The target, a putative bacterial glyoxalase/bleomycin resistance protein/dioxygenase: MNTQGKKLYPFVPSGPNFQESLKFFVELGFEKLWENENDGLAALRFGEAQFLLSNIDIQEWQSNQIIVYEVDDLEAYYLELQAKDIPTKFPGRKIGPPTDYPWGREVQFIDPGGVCWHVRQYEGN

The starting binder, a nanobody: DVQLVESGGGLVQPGGSLRLSCAASGFTFSSLVAGWFRQAPGKEREFIGSIKWSSGKTFYAVSEKGRFTISRDNSKNTLYLQMNSLRPEDTAVYYCAALVNEGRSLEDYWGQGTLVTVSS

The site combines a helical face of the target, from Glu75 to Lys84, with the acidic Asp72 and Asp73 just before it and a loop and strand from Pro97 to Tyr101. The nanobody covers the helix with framework and CDR side chains and lays CDR3 along the strand. Its numbering is sequential and follows no antibody scheme. All structures and binding changes are computed, not measured, and reflect a model's view of each interface. Each candidate is made from the incumbent, the best design so far, and compared with it.

The first candidate is Arg104His/Leu106Gly/Asp108Tyr, all in CDR3. Binder Arg104 and Leu106 form backbone hydrogen bonds with target Asp100 and Pro98 respectively, while Asp108 rests against target Tyr78 and Gln82. The candidate is predicted to bind far more weakly, and has no reliable pose. Glycine may loosen the loop and tyrosine may crowd the helix, but their effects cannot be separated.

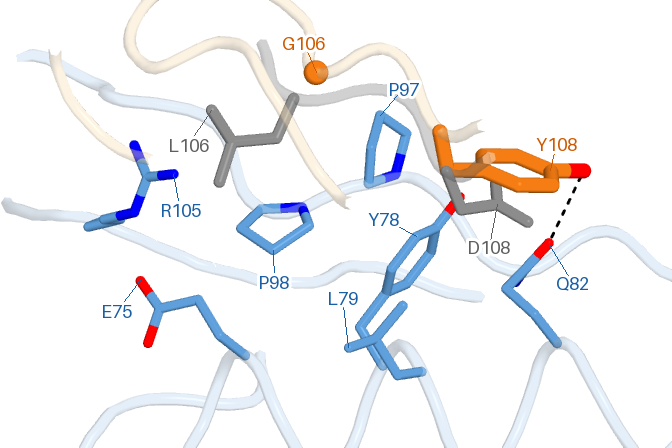
Asp108Tyr and Leu106Gly near target Tyr78, Gln82 and Pro98, with old side chains gray, new ones orange and target residues blue. Each close-up shows one of several predicted models, with close polar atoms joined by dashes; the text counts only contacts that most of the models share.

Val33His/Phe59Lys/Leu99Gln changes a residue in each CDR. Val33 touches target Glu75, Phe59 covers target Asp72, Asp73 and Ala76, and Leu99 sits against target Glu75, Tyr78 and Leu79. This candidate comes out far behind in the prediction and cannot be placed with confidence. Acidic as it is, this surface probably needs well-fitted nonpolar partners.

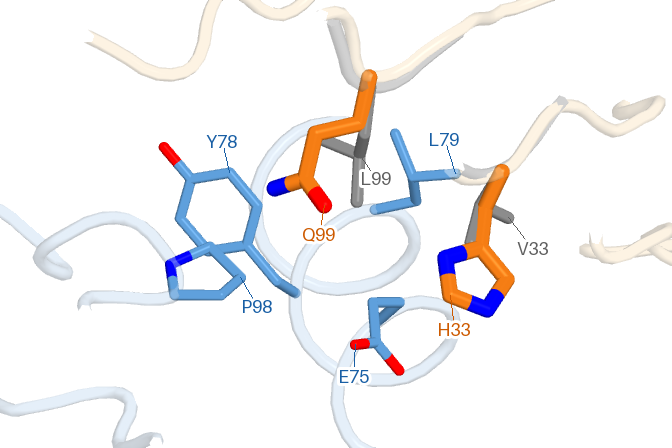
Leu99Gln and Val33His, laid onto the incumbent's pose beside target Glu75, Tyr78 and Leu79.

Lys52Tyr/Ala97Tyr replaces a CDR2 lysine that forms a salt bridge with target Glu75 and a CDR3 alanine that grazes target Leu79. It is predicted to bind much more weakly. No convincing complex emerges, plausibly because one tyrosine removes the charge pair and the other lacks room.

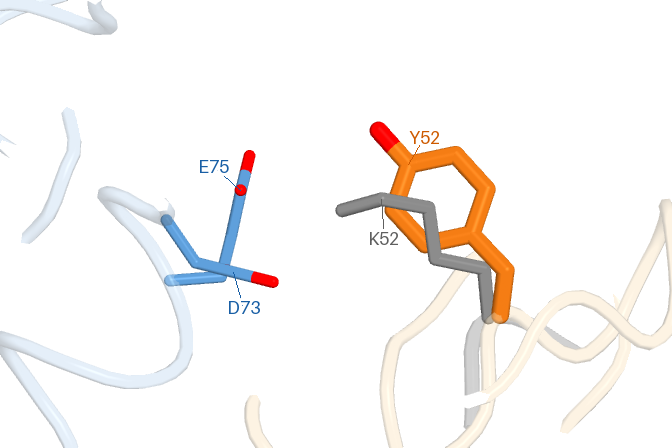
Lys52Tyr, superimposed on the incumbent's pose near target Asp73 and Glu75.

Gly56Asp/Asn101Lys alters positions in CDR2 and CDR3 that have no lasting contact with the target. It comes out far ahead in the prediction and becomes the incumbent, so both mutations carry forward. Lys101 forms a salt bridge with target Asp100, despite the like charge of target Arg105 nearby, and binder Ser105 gains a hydrogen bond to target Thr99. Asp56 finds no steady partner. The lysine is therefore the likelier contributor, perhaps by securing CDR3 against the strand, though it is not tested alone.

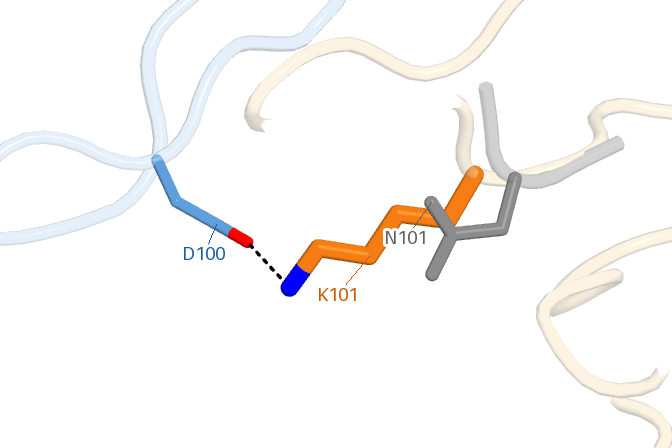
Asn101Lys and target Asp100.

In Ser54Asn/Glu107Gln, the original CDR2 serine has no regular partner and the CDR3 glutamate only brushes target Pro97. The candidate comes out about level in the prediction, and the incumbent stays. Neither new amide engages the target steadily, as might be expected at peripheral positions.

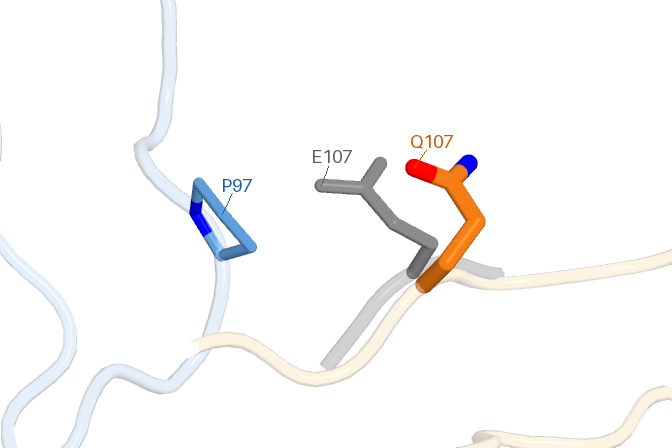
Glu107Gln beside target Pro97.

Leu99Val/Ser105Val changes the leucine on the target helix and the serine that touches target Pro97 and hydrogen-bonds to Thr99. The result is predicted to bind far more weakly, with no dependable pose. Valine may be too short to reach the helix from position 99, and at 105 it offers no hydroxyl.

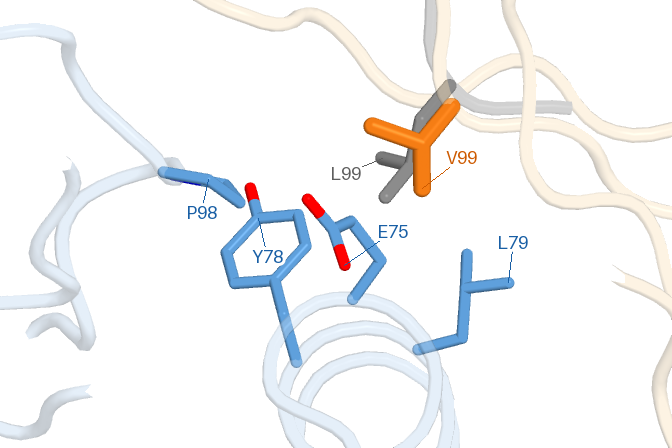
Leu99Val with target Glu75, Tyr78, Leu79 and Pro98.

Leu99Asp/Arg104Gln/Ser105Gly alters those same two residues along with Arg104, which lies on target Thr99 and bonds to the backbone of Asp100. In the prediction it falls far behind, and its placement is uncertain. An aspartate facing target Glu75 would probably be repelled, and glycine could make the loop more mobile.

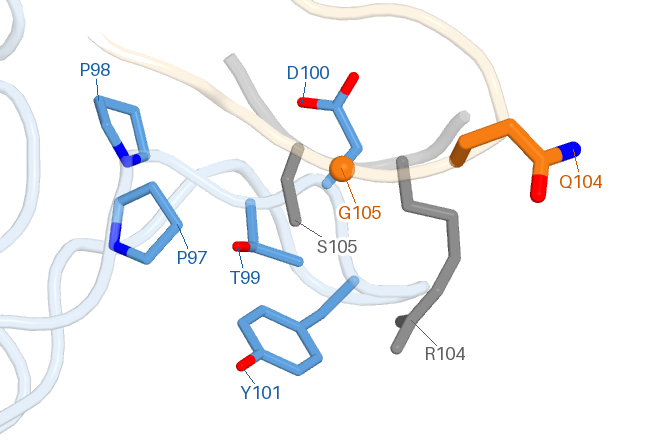
Arg104Gln and Ser105Gly, laid onto the incumbent's pose along target Pro97 to Tyr101.

Phe59His/Leu99Ile exchanges the ring over target Asp72, Asp73 and Ala76 and the leucine against target Glu75, Tyr78 and Leu79. It is predicted to bind much more weakly, and no trustworthy pose results. Isoleucine is about as hydrophobic as leucine but branches closer to the backbone, so shape may matter here. The smaller, more polar histidine could equally be responsible.

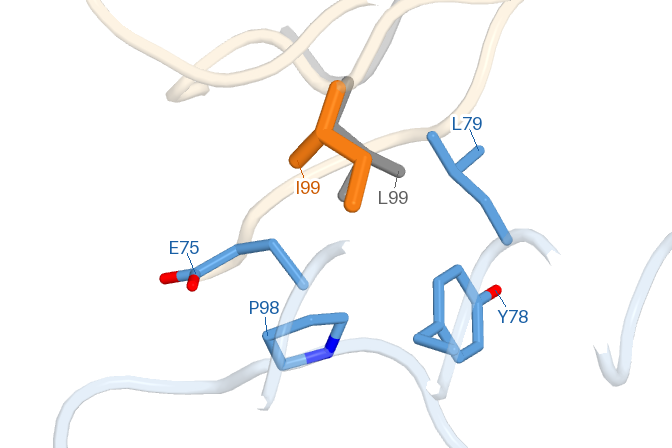
Leu99Ile near target Glu75, Tyr78 and Leu79.

Phe59Tyr/Arg104His adds a hydroxyl to that same CDR2 ring and replaces the arginine beside target Thr99 and Asp100. This candidate comes out behind in the prediction. Tyr59 still touches target Asp72 and Ala76 but no longer Asp73, and binder Phe47 loses contact with Ala76. His104 keeps the backbone pairing with target Asp100 but gives up the arginine's additional hydrogen bond and its contact with Thr99. Small losses on both sides of the site probably add up.

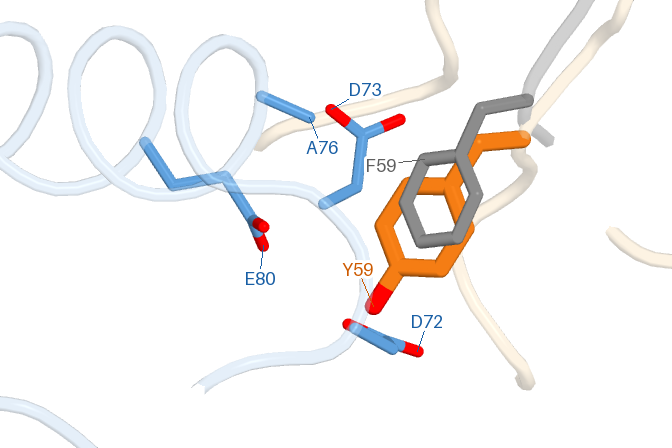
Phe59Tyr with target Asp72, Asp73, Ala76 and Glu80.

Arg104Asp/Ser105Arg/Asp108Ser changes two CDR3 residues that run along target Pro97, Thr99 and Asp100, and a third that meets target Tyr78 and Gln82. It is predicted to bind far more weakly. Asp104 has no stable contact, the new arginine touches Pro97 without the serine's bond to Thr99, and Ser108 only skims target Leu79 and Gln82. Binder Lys52 also loses a salt bridge that it makes to target Asp73 in the incumbent. Repulsion between Asp104 and target Asp100 may help lift the loop away.

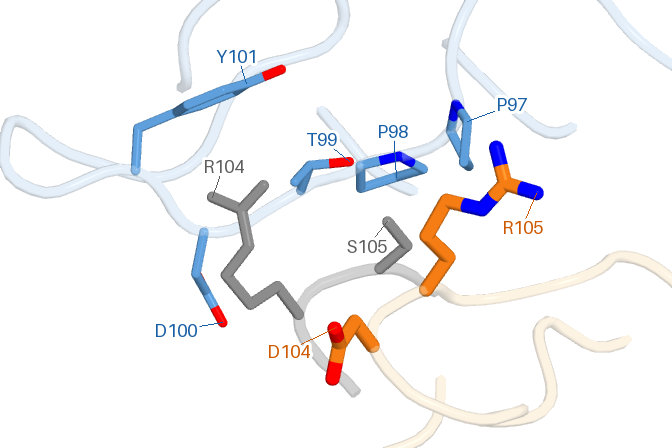
Arg104Asp and Ser105Arg along target Pro97 to Tyr101.

Val33Thr/Arg104Gly/Leu106Trp replaces the valine on target Glu75, the arginine on target Thr99 and Asp100, and the leucine now lying against target Pro98 and Arg105. It is predicted to bind about as tightly as the incumbent, which is retained. Thr33 and Trp106 preserve their predecessors' contacts, while Gly104 hardly meets the strand. Binder Ser105 loses its hold on target Pro97 and Thr99, but Leu99 gains contact with target Pro98. That contact and the broad tryptophan ring may offset the losses.

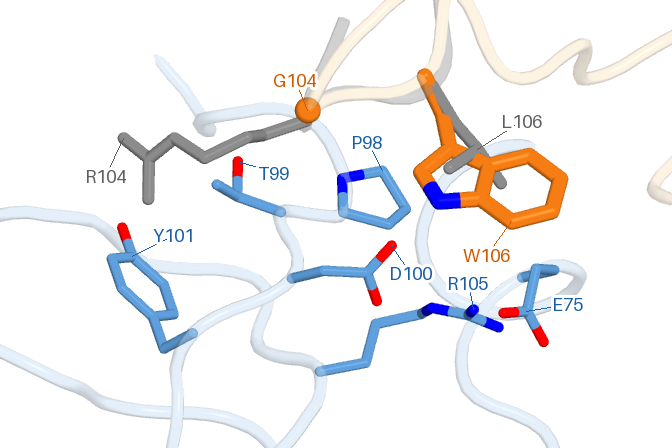
Leu106Trp and Arg104Gly near target Pro98, Thr99, Asp100 and Arg105.

Arg104His/Ser105Phe puts rings in place of the residues that hydrogen-bond to target Asp100 and Thr99. The pair comes out far behind in the prediction. His104 retains only the backbone pairing, and Phe105 lies against target Pro97 and Thr99 without a hydrogen bond. Since the earlier Phe59Tyr/Arg104His costs less, bulk at binder position 105 is a likely part of the problem.

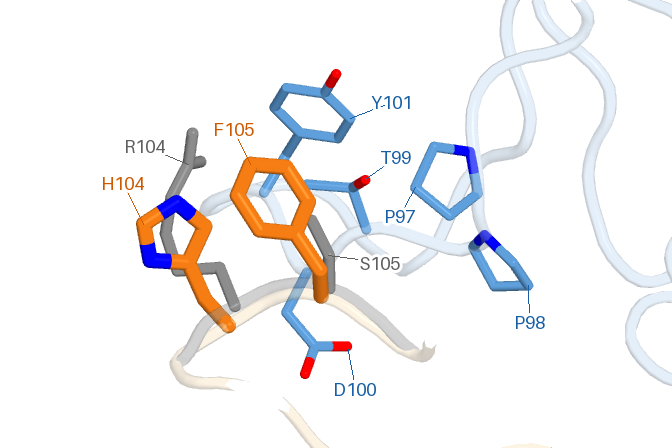
Arg104His and Ser105Phe beside target Pro97, Thr99 and Asp100.

Leu99Ile/Asp108Ser changes two CDR3 residues that share target Tyr78, with the leucine also reaching Glu75 and Leu79 and the aspartate Gln82. It is predicted to bind much more weakly and finds no well-defined position. Reshaping one side chain while shortening the other may leave the helix poorly covered.

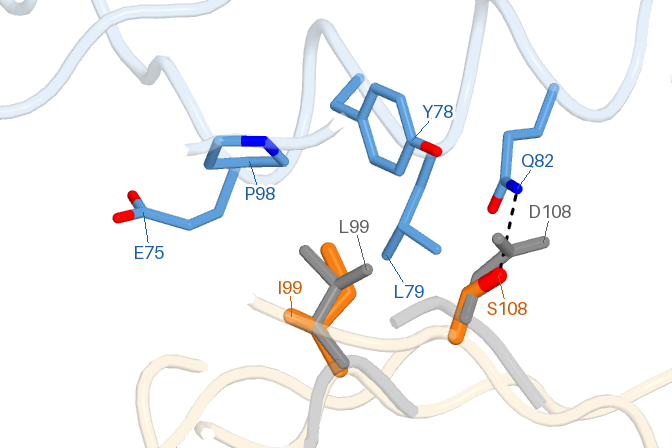
Leu99Ile and Asp108Ser with target Glu75, Tyr78, Leu79 and Gln82.

Phe29Asn/Ser55Lys/Glu107Gln involves CDR1 and CDR2 residues without persistent target contacts, plus the glutamate that grazes target Pro97. Predicted to bind more tightly, it becomes the incumbent, and all three mutations are kept. None of the new residues touches the target consistently, so contacts do not explain the gain. Glu107Gln earlier makes no clear difference alongside Ser54Asn, which points tentatively to the other two mutations. Long-range attraction between Lys55 and the acidic site is one possibility.

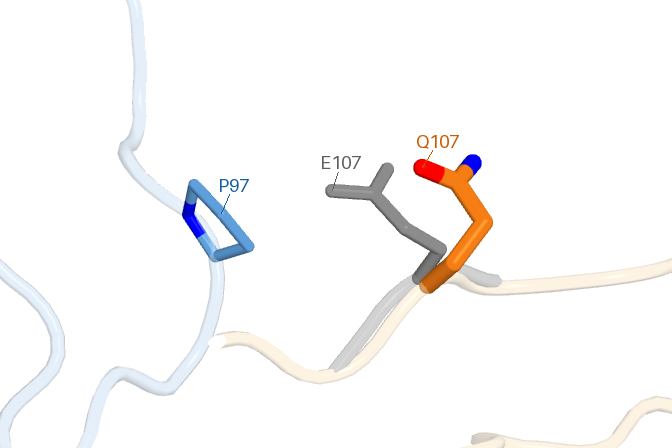
Glu107Gln with target Pro97.

Phe59Arg/Leu99Trp/Asp108Trp replaces the ring on target Asp72, Asp73 and Ala76 and both CDR3 residues against target Tyr78. It comes out far behind the new incumbent in the prediction, without a credible pose. Two tryptophans probably overfill the space along the helix, whatever attraction arginine has for the aspartates.

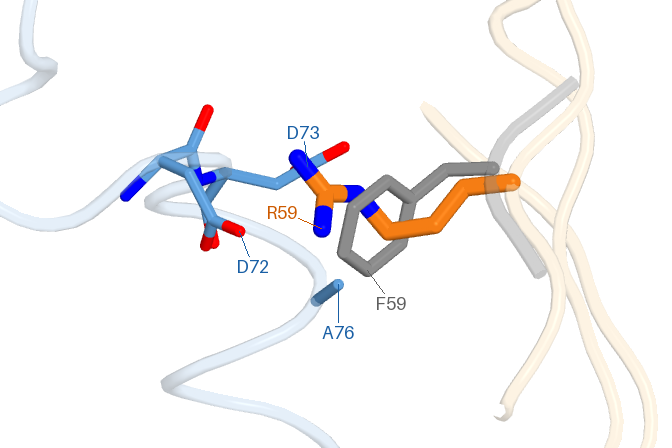
Phe59Arg, superimposed on the incumbent's pose near target Asp72, Asp73 and Ala76.

Leu32Trp/Leu99Glu/Leu106Asp exchanges three leucines: the first, in CDR1, has no steady partner, the second sits on the target helix, and the third meets target Pro98 and Arg105. The candidate is predicted to bind far more weakly. Trp32 remains unengaged, Glu99 keeps the helix contacts, and Asp106 holds Pro98 while forming a salt bridge with target Arg105. Binder Ser105 shifts its packing from target Pro97 to Thr99, and Trp110 loses target Gln82. The new charge pair seemingly cannot repay the cost of putting carboxylates on nonpolar surfaces, one of them beside target Glu75.

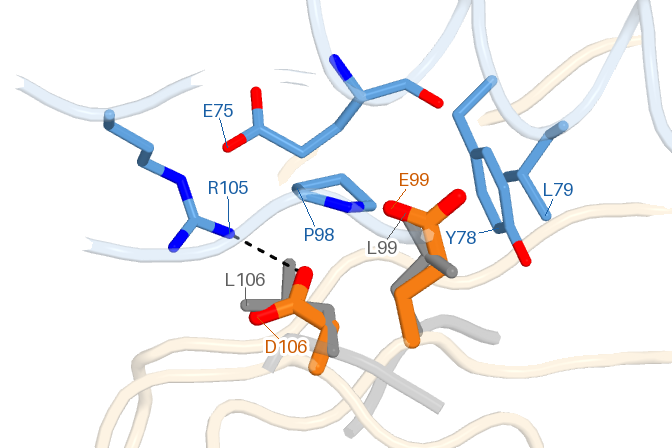
Leu99Glu and Leu106Asp with target Glu75, Tyr78, Leu79, Pro98 and Arg105.

Val33Tyr/Phe59Tyr/Leu99Val alters residues that together cover target Asp72, Asp73, Glu75, Ala76, Tyr78 and Leu79. The prediction puts it far behind and gives no secure pose. A bulky Tyr33 might hold the helix away just where the shorter Val99 needs it closer.

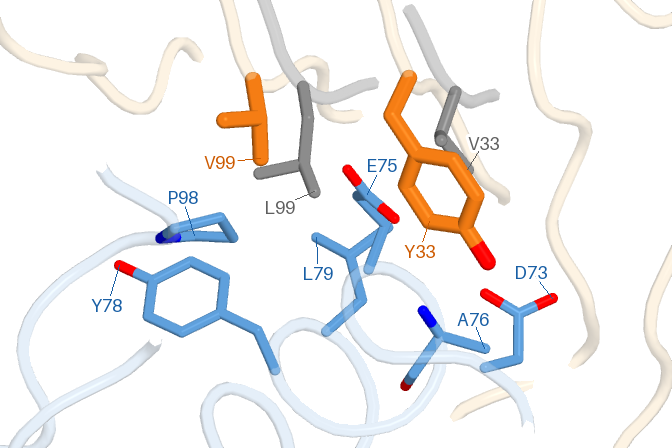
Leu99Val and Val33Tyr near target Glu75, Ala76, Tyr78 and Leu79.

Leu32Ala/Ser50Lys/Leu99Ile changes the unengaged CDR1 leucine, a CDR2 serine lightly touching target Asp73 and Ala76, and the leucine on the helix. It is predicted to bind much more weakly, and its contacts cannot be read with confidence. Lysine may not fit at position 50, but every candidate containing Ile99 does poorly, which casts suspicion on that side chain's shape.

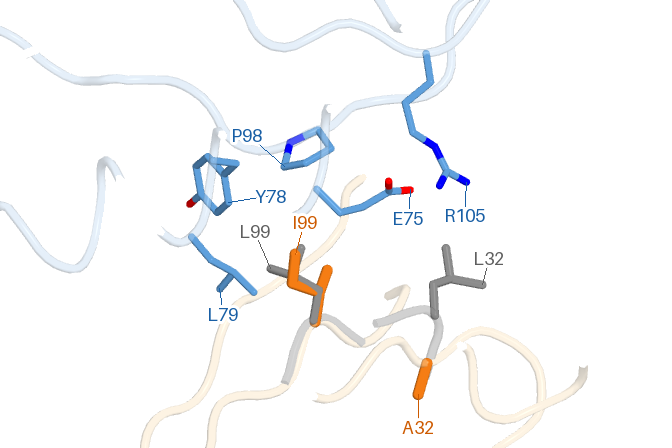
Leu99Ile and Leu32Ala with target Glu75, Tyr78, Leu79 and Pro98.

The best design overall is Phe29Asn/Ser55Lys/Gly56Asp/Asn101Lys/Glu107Gln: DVQLVESGGGLVQPGGSLRLSCAASGFTNSSLVAGWFRQAPGKEREFIGSIKWSKDKTFYAVSEKGRFTISRDNSKNTLYLQMNSLRPEDTAVYYCAALVKEGRSLQDYWGQGTLVTVSS

It is predicted to bind far more tightly than the starting nanobody, though confidence in its modelled interface is only moderate.

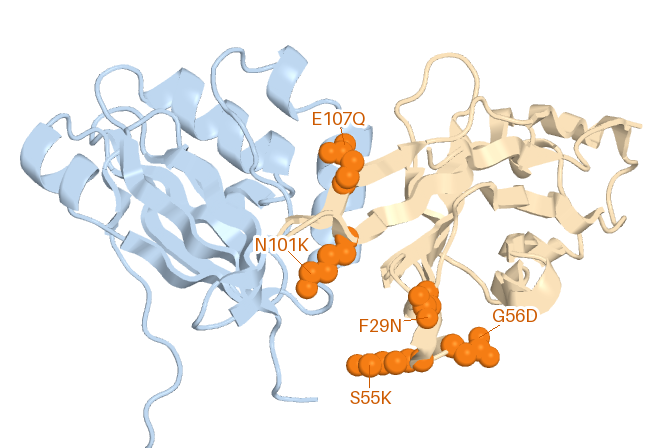
The whole final complex, with the target pale blue, the binder pale orange and side chains that differ from the start as orange spheres.

Against this target, the predictions favor closely fitted nonpolar side chains on and beside the helix: binder Leu99 against Glu75, Tyr78 and Leu79, Phe59 over Asp72, Asp73 and Ala76, and a small residue at 33. Every candidate that replaces Leu99 falls far behind, although each carries other mutations too. Binder Asp108 and the framework residues Phe37, Arg45, Phe47 and Trp110 complete the cover. The framework is never varied, so its role is inferred from contacts alone.

Along the target's loop and strand, the predictions favor backbone pairing from CDR3, a small polar residue such as serine at binder position 105, and a large hydrophobic one at 106. They also favor complementary charges, with binder Lys52 meeting target Asp73 and Glu75, and Lys101 meeting target Asp100. The changes they suggest avoiding are acids at binder positions 99, 104 and 106, bulk at 105, and substitutions at 52, 59, 99 and 108. The predicted gains come from preserving these contacts and changing the positions around them.